# Fitting a minibinder to a DUF7793 protein

The chemical problem at this site was how to cover a broad, greasy surface while accommodating the polar groups around it. The target, a DUF7793 domain-containing protein from Flavobacteriales, presented aliphatic and aromatic side chains on its strands and helices, with several charged residues in the adjoining loops. Every structure and binding outcome here came from computation, not from experiment.

The target sequence was: MVETLVNSQISTLDALKGRKLHSKEFDKHFVTIYDSGILLFEVKRDAIVTARDLEQTRAWLSHFGERKYLNLFIARTRAEVEDDFRLDAATSNQYTIADAIVVNGISQRIMANLYLRFNKPATPTKVFADEESAAFWLMSFT

The starting binder, 64 residues long, was: RRRRFRFPSPGDTDDETVRAYVEFLRMLRDGRLGAGSALDFFLFLLAAPQLTDEQARRIEARLQ

Backbone model:
């Protein structure tokens, strides 16, 4: 019935994501688009993320048309954000069906709950402790 | 608007760290940061160092 155990060898996660359609390594991060509709966003360790990094991603995505994605953001990597330059919510919603954010540890989950209590993003957004749970949830939108 | 808030750095004291997060979250609660996207939320979580349980509880308590 429910697949409660995760086959970690070649991985249930890979089965949920499907095959890679496109991928690109940027200076500070990686983006991978899968045939499932999942877009994986991973920041490199110790990276300092800027608004220009995010604009580069948006520019690359525009190459594929007005496609929308199931976004899987990995927040476990130690990184920093410099001189923040907030994205326009309308612009980010252009490419989004739903957003899953994978975090590490209990303190990040407490902070996530506080943030979401005060400010809910316009798209479906949820926080997870692991990538497989996040991917499973994202696929519920298909 | 270029910047609304600087996130704490590793050199900050516990009190400075807690105060910075409380200030940011109050701005969110009061609607002073505008509508946030999921990307803004991701950056908040990515930029926040892993807080201790005690720091997170202090922040939570001050937002009652």
């Amino acid at each position: 019935m429910v697949e409660t155990l995760v086959n970690s060898q070649i991985s249930t996660l890979d089965a949920l994501k499907g095959r890679k359609l496109h991928s690109k390594e940027f200076d500070k991060h990686f983006v991978t688009i899968y045939d499932s509709g999942i877009l994986l966003f991973e920041v490199k360790r110790d990276a300092i993320v800027t608004a220009r990094d995010l604009e580069q991603t948006r520019a690359w995505l525009s190459h594929f048309g007005e496609r929308k994605y199931l976004n899987l953001f990995i927040a476990r990597t130690r990184a920093e954000v410099e001189d923040d330059f907030r994205l326009d919510a309308a612009t980010s919603n252009q490419y989004t069906i739903a957003d899953a954010i994978v975090v590490n540890g209990i303190s990040q989950r407490i902070m996530a709950n506080l943030y979401l209590r005060f400010n809910k993003p316009a798209t479906p957004t949820k926080v997870f402790a692991d990538e497989e749970s996040a991917a499973f949830w994202l696929m519920s939108f298909t | 608007r270029r910047r609304r808030f600087r996130f704490p750095s590793p050199g900050d004291t516990d009190d400075e760290t807690v105060r910075a997060y409380v200030e940011f979250l109050r701005m969110l609660r009061d609607g002073r940061l505008g509508a946030g996207s999921a990307l803004d939320f991701f950056l908040f979580l990515l930029a926040a160092p892993q807080l201790t349980d005690e720091q997170a509880r202090r922040i939570e308590a001050r937002l009652q």

The binder had three helices. Helix 2 laid Leu39, Phe41, Phe42, Leu45 and Leu46 against the target's strands and their surroundings, while helices 1 and 3 gathered around the target helix bearing Met111, Leu114, Tyr115 and Phe118. Each design made one mutation in the template, meaning the best design so far.

1. L39F, in helix 2, left predicted binding about the same. The leucine had rested against target Leu54 and Phe73, and the ring kept both while reaching target Phe41 and Thr50. Contacts elsewhere came and went, with binder Tyr21 losing target Met111, so the extra reach may have been offset. The starting design remained the template.

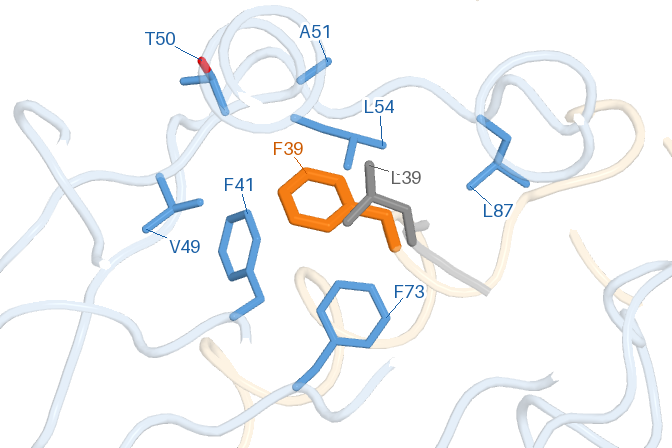
L39F beside target Phe41, Leu54 and Phe73, with the old side chain in gray, the new one in orange and target residues in blue. Each close-up shows one of several predicted models, with close polar atoms joined by dashes; a bond that most other predictions lack is treated as absent in the text.

2. F41M, in helix 2, was superior by the score. The binder's phenylalanine had touched target Ile101, Ala112, Tyr115, Leu116, Thr125 and Val127. Methionine gave up Thr125 and Val127 and retained the rest, so added contact could not explain the gain. Perhaps a slender, flexible side chain fitted this hydrophobic pocket with less strain than a rigid ring. This design became the template.

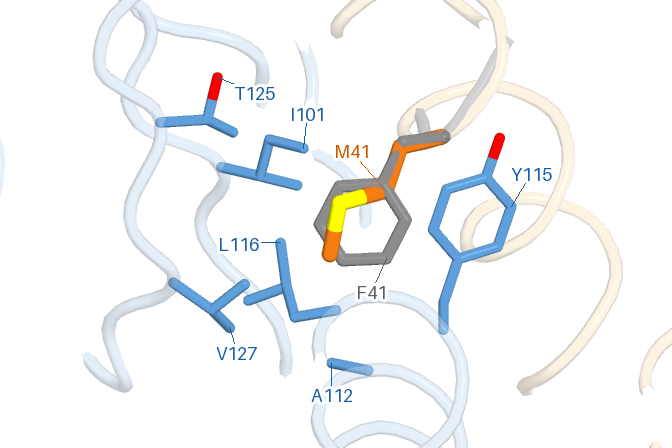
F41M among target Ile101, Ala112, Tyr115, Leu116, Thr125 and Val127.

3. With L46M, farther along helix 2, the modelled interface held level. Methionine kept the leucine's contacts with target Val43, Ala75 and Ala79, reached Thr77, and formed a backbone hydrogen bond with Ala79. Meanwhile, binder Gly36 lost its backbone hydrogen bond to target Asn119. The exchange appeared to be an even one, and Leu46 stayed.

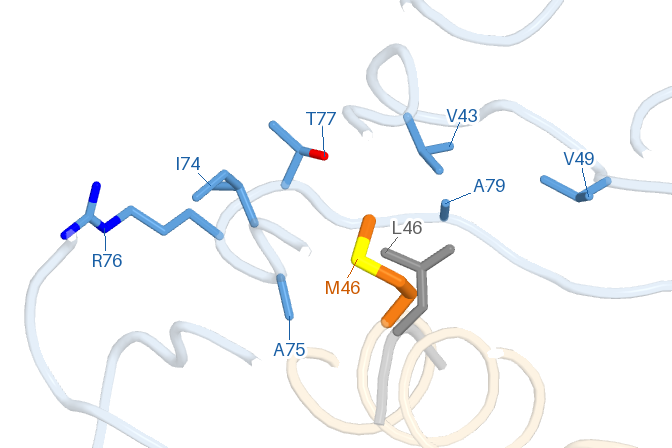
L46M near target Val43, Ala75, Thr77 and Ala79.

4. A38G, at the start of helix 2, made no appreciable difference to the score. Alanine had nestled against target Asp99, Pro121 and Thr125, whereas glycine offered a backbone hydrogen bond to Asp99. That bond may have compensated for the missing methyl group and for glycine's poorer helix propensity. The template kept alanine.

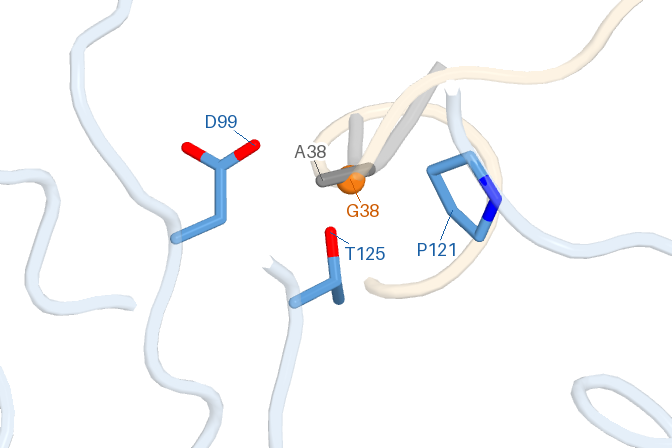
A38G beside target Asp99, Pro121 and Thr125.

5. L39I produced neither a predicted gain nor a loss. In this template, the helix 2 leucine met target Leu54, Phe73 and Leu87. Isoleucine, which branches closer to the backbone, lost Leu87, and the bond from binder Gly36 to target Asn119 also disappeared. Covering Leu54 and Phe73 seemed sufficient, but the mutation was not adopted.

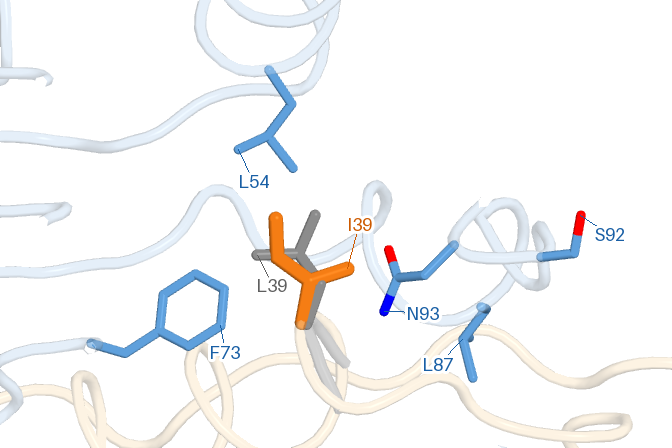
L39I with target Leu54, Phe73 and Leu87.

6. With P49A, near the end of helix 2, predicted binding was stronger. Proline had leaned on target Gln108, while alanine only grazed Ala75, Thr77 and Gln108. The new contacts arose elsewhere along the helix: binder Leu43 met target Leu54, binder Ala47 met target Val81, and binder Ala48 met target Met111. Proline lacks the amide hydrogen needed for regular helical bonding, so replacing it plausibly let the helix settle more closely. The template now carried both F41M and P49A.

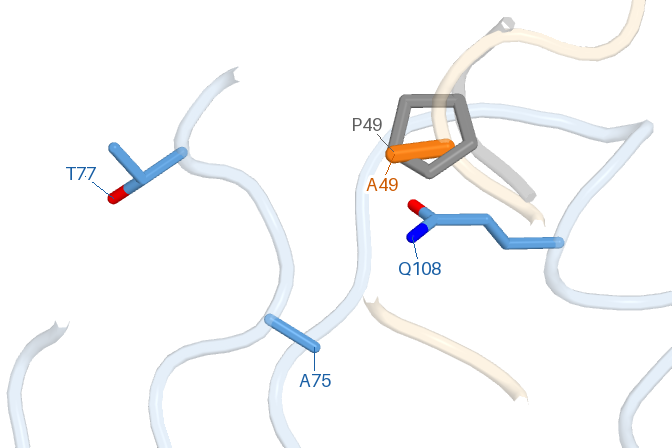
P49A near target Ala75, Thr77 and Gln108.

7. L46I, in helix 2, scored on a par with the new template. Isoleucine preserved the leucine's contacts with target Val43, Ala75, Ala79 and Val81, but no longer reached Val49. Together with the earlier methionine result, this suggested a patch that accepted hydrophobic side chains of several shapes. Leucine was retained.

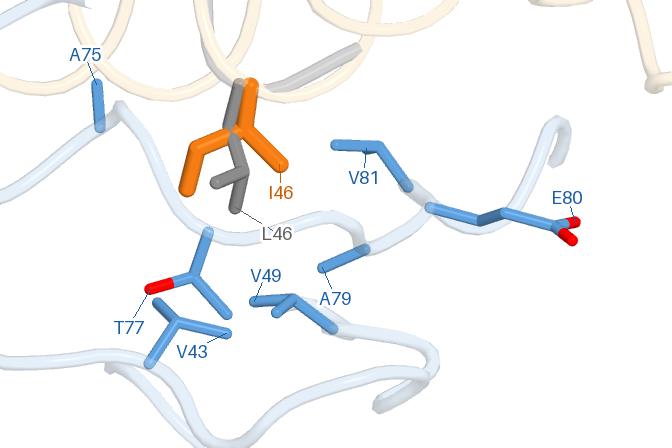
L46I among target Val43, Val49, Ala75, Ala79 and Val81.

8. G36S, in the loop before helix 2, left predicted binding essentially unchanged. Glycine had made only glancing contacts in this template. Serine formed a hydrogen bond to target Tyr115 and lay against Asn119. A polar group must shed water to make such a bond, which may explain why it brought no net benefit, and the template kept glycine.

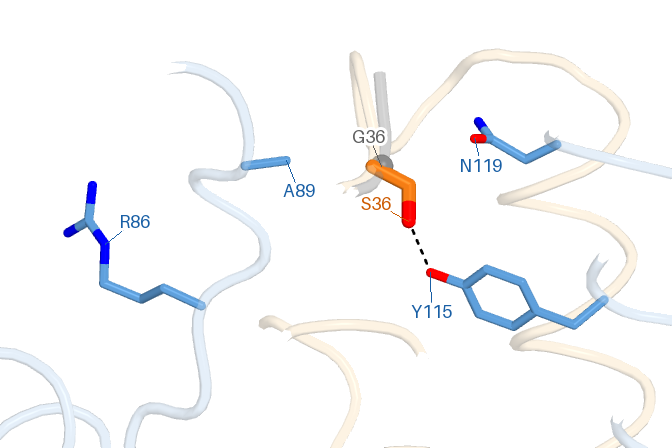
G36S beside target Arg86, Ala89, Tyr115 and Asn119.

9. V18I, in helix 1, was neutral by the score. Neither valine nor isoleucine made steady contact with the target, so the added carbon had no obvious surface there to cover. A hydrogen bond appeared elsewhere, between binder Asp53 and the backbone of target Ser107, without evident benefit. The template stood.

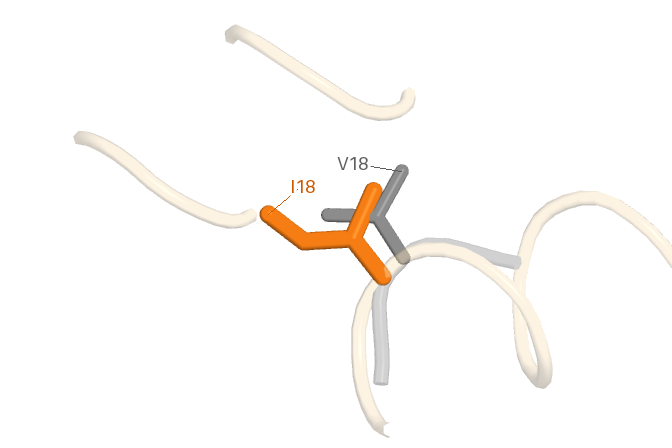
V18I on the binder, with no target residue close enough to be drawn.

10. L39F, now combined with Met41 and Ala49, again left the score about where it was. The ring kept target Leu54 and Phe73 and traded Leu87 for target Phe41, while binder Leu43 lost its contact with target Leu54. The extra bulk seemed merely to redistribute the packing along helix 2, and it was not carried forward.

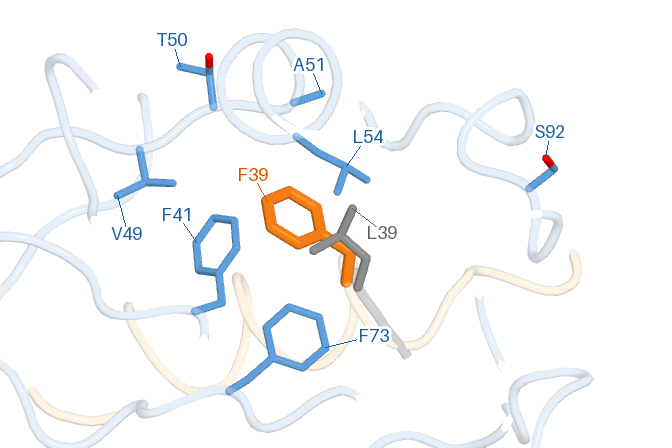
L39F near target Phe41, Val49, Leu54 and Phe73.

11. For Q50K, at the end of helix 2, predicted binding was comparable to the template's. Glutamine had only brushed target Ala79 and Glu80, whereas lysine lay along Glu80 and formed a salt bridge. However, binder Leu45 lost target Ile101 and binder Leu46 lost target Val43. Those losses, or screening of the charges by water, may have cancelled the attraction. Gln50 stayed.

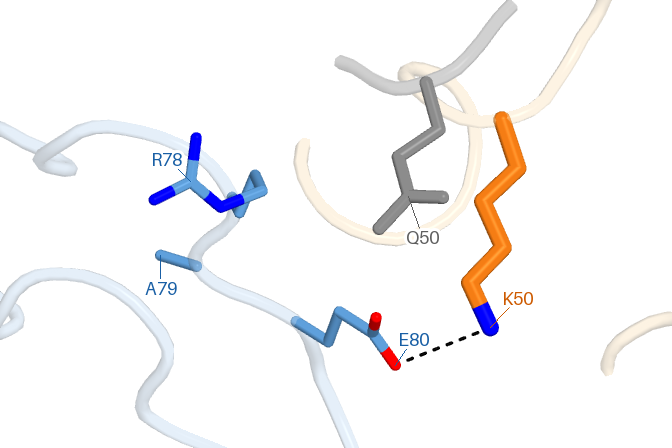
Q50K beside target Arg78, Ala79 and Glu80.

12. After D53E, at the start of helix 3, the modelled interface neither improved nor deteriorated. Aspartate had scarcely reached target Ile106 and Ser107, and the longer glutamate settled against Ile106. Elsewhere, binder Arg2 came near target Arg86, a pairing of like charges that could have offset the added contact. The template kept aspartate.

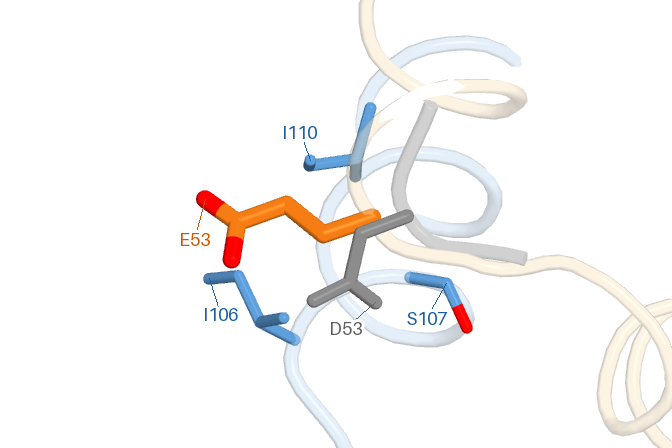
D53E near target Ile106, Ser107 and Ile110.

13. G36N roughly tied with the template by the score. In place of glycine's faint contacts, asparagine made a backbone-to-backbone hydrogen bond with target Ala122, and the backbone of binder Ala35 bonded to target Asn119. As with serine, added hydrogen bonding in this loop apparently did little more than repay its costs. The mutation was set aside.

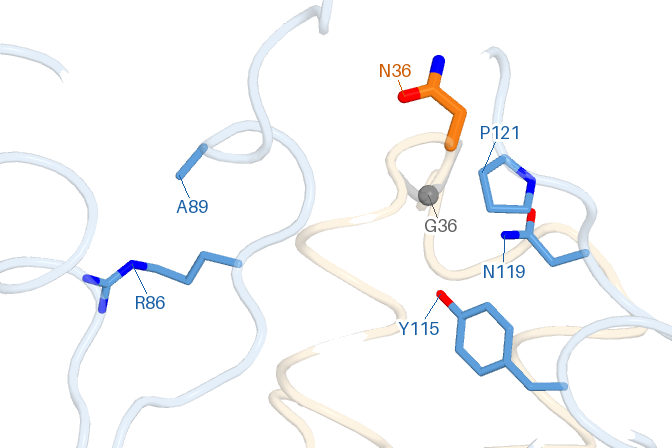
G36N among target Arg86, Tyr115, Asn119 and Pro121.

14. R4H, in the binder's N-terminal loop, had no clear effect on predicted binding. Arginine had skimmed target Asp83 and Asp84, and histidine skimmed only Asp84. Although a positive charge near these acids looked useful, the arginine had formed no steady salt bridge, so there was probably little to lose. The template was unchanged.

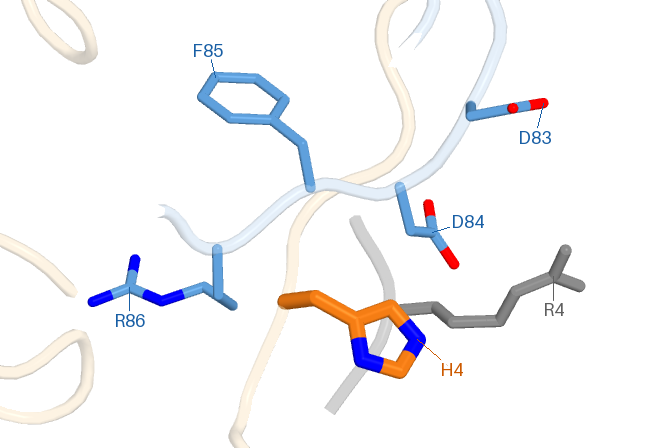
R4H near target Asp83, Asp84, Phe85 and Arg86.

15. E60D, in helix 3, scored much like the template. Glutamate and the shorter aspartate both lay against target Ile110 and Leu114. These nonpolar partners offered the carboxylate no specific interaction, which may be why its exact reach mattered little. Glu60 remained.

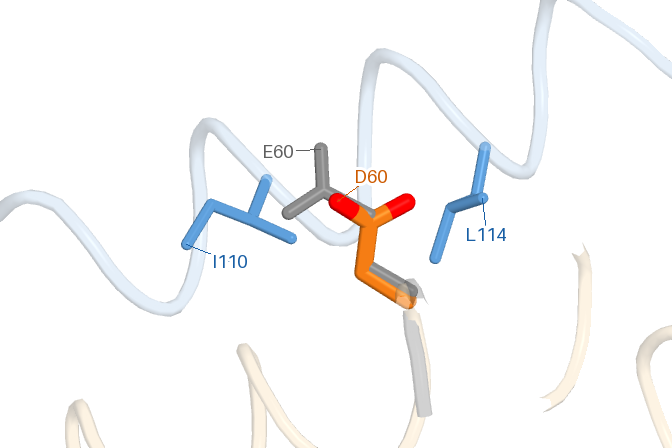
E60D beside target Ile110 and Leu114.

16. With L63Y, near the end of helix 3, predicted binding held steady. Leucine had covered target Leu114 and Phe118. Tyrosine kept Phe118 and gained a backbone hydrogen bond with target Arg117, but both it and binder Glu60 lost touch with Leu114. A polar contact seemed to have replaced hydrophobic ones of similar worth, and leucine stayed.

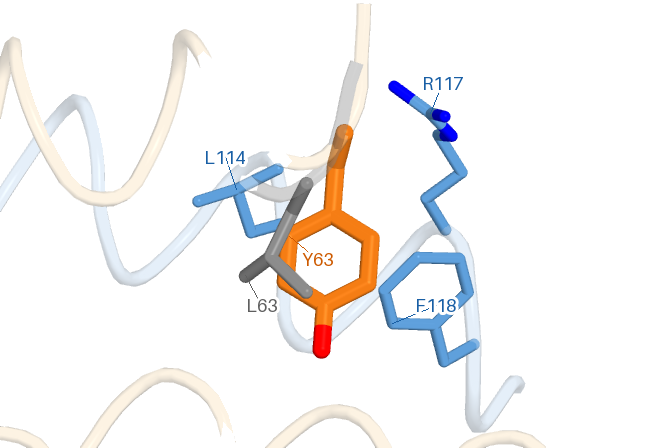
L63Y with target Leu114, Arg117 and Phe118.

17. T52L, in the loop before helix 3, caused a large predicted loss. Both residues made only slight contact with target Ser107, so local contacts did not explain it. The whole binder shifted: its Phe7 left target Val81, its Tyr21 left target Met111, and its Phe24 moved from target Tyr115 to Met111. Binder Arg6 also approached the like charge of target Arg86. A threonine just before a helix often caps it by hydrogen bonding to exposed backbone amides, and losing such a cap may have disturbed the binder's shape. The template kept Thr52.

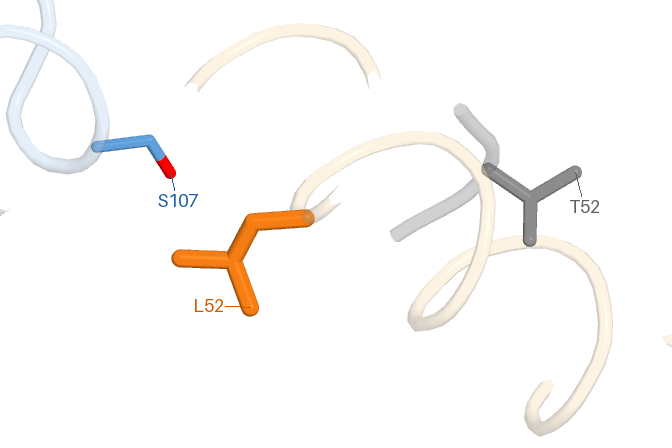
T52L near target Ser107, with the old binder laid onto the new pose.

18. L39I, this time with Ala49 present, left predicted binding about the same. Isoleucine reproduced the leucine's contacts with target Leu54, Phe73 and Leu87. The result fitted the other designs at this helix 2 position, where the exact hydrophobic shape seemed unimportant, and leucine was retained.

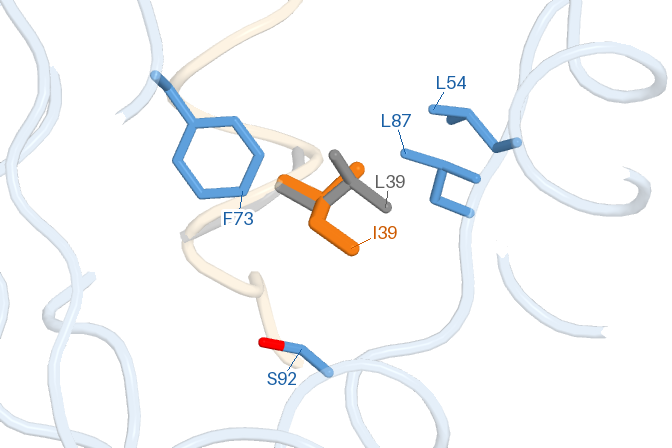
L39I among target Leu54, Phe73, Leu87 and Ser92.

The best design overall carried F41M and P49A. It was superior to the start by the score, and its interface was predicted with confidence.

Its sequence was: RRRRFRFPSPGDTDDETVRAYVEFLRMLRDGRLGAGSALDMFLFLLAAAQLTDEQARRIEARLQ

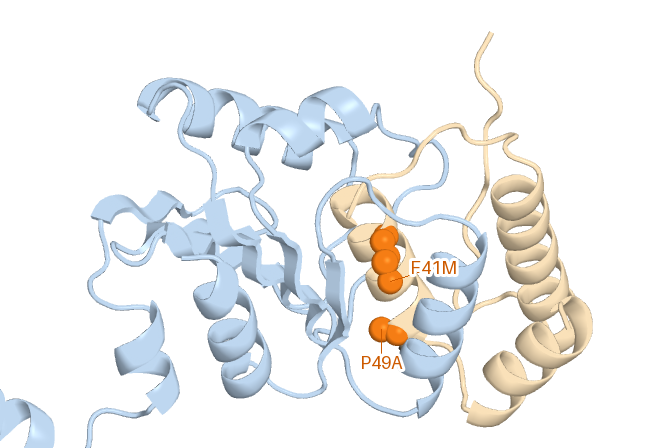
The whole final complex, with the target in pale blue, the binder in pale orange and the side chains changed by F41M and P49A as orange spheres.

What, then, did this target want from a binder? The predictions favored a hydrophobic helix 2, with Leu39, Phe42, Leu43 and Leu46 covering the target surface around Val43, Leu54, Phe73 and Val81, and with Met41, Phe44 and Leu45 facing target Ile101, Met111, Ala112 and Tyr115. Flexible methionine was preferred to phenylalanine at binder position 41, and helix-friendly alanine to proline at 49. Binder positions 39 and 46 accepted each of the sizeable nonpolar side chains tried.

Around that center, binder Tyr21, Phe24, Leu25, Leu28, Ile59 and Leu63 supplied aromatic and aliphatic cover for the target helix from Met111 to Phe118, although of these only Leu63 was varied. Added hydrogen bonds and a salt bridge at the margins brought no predicted gain. The mutation to avoid was leucine in place of binder Thr52, a probable helix cap. Overall, the predictions favored a comfortable hydrophobic fit and residues likely to support the binder's helices over simply adding contacts.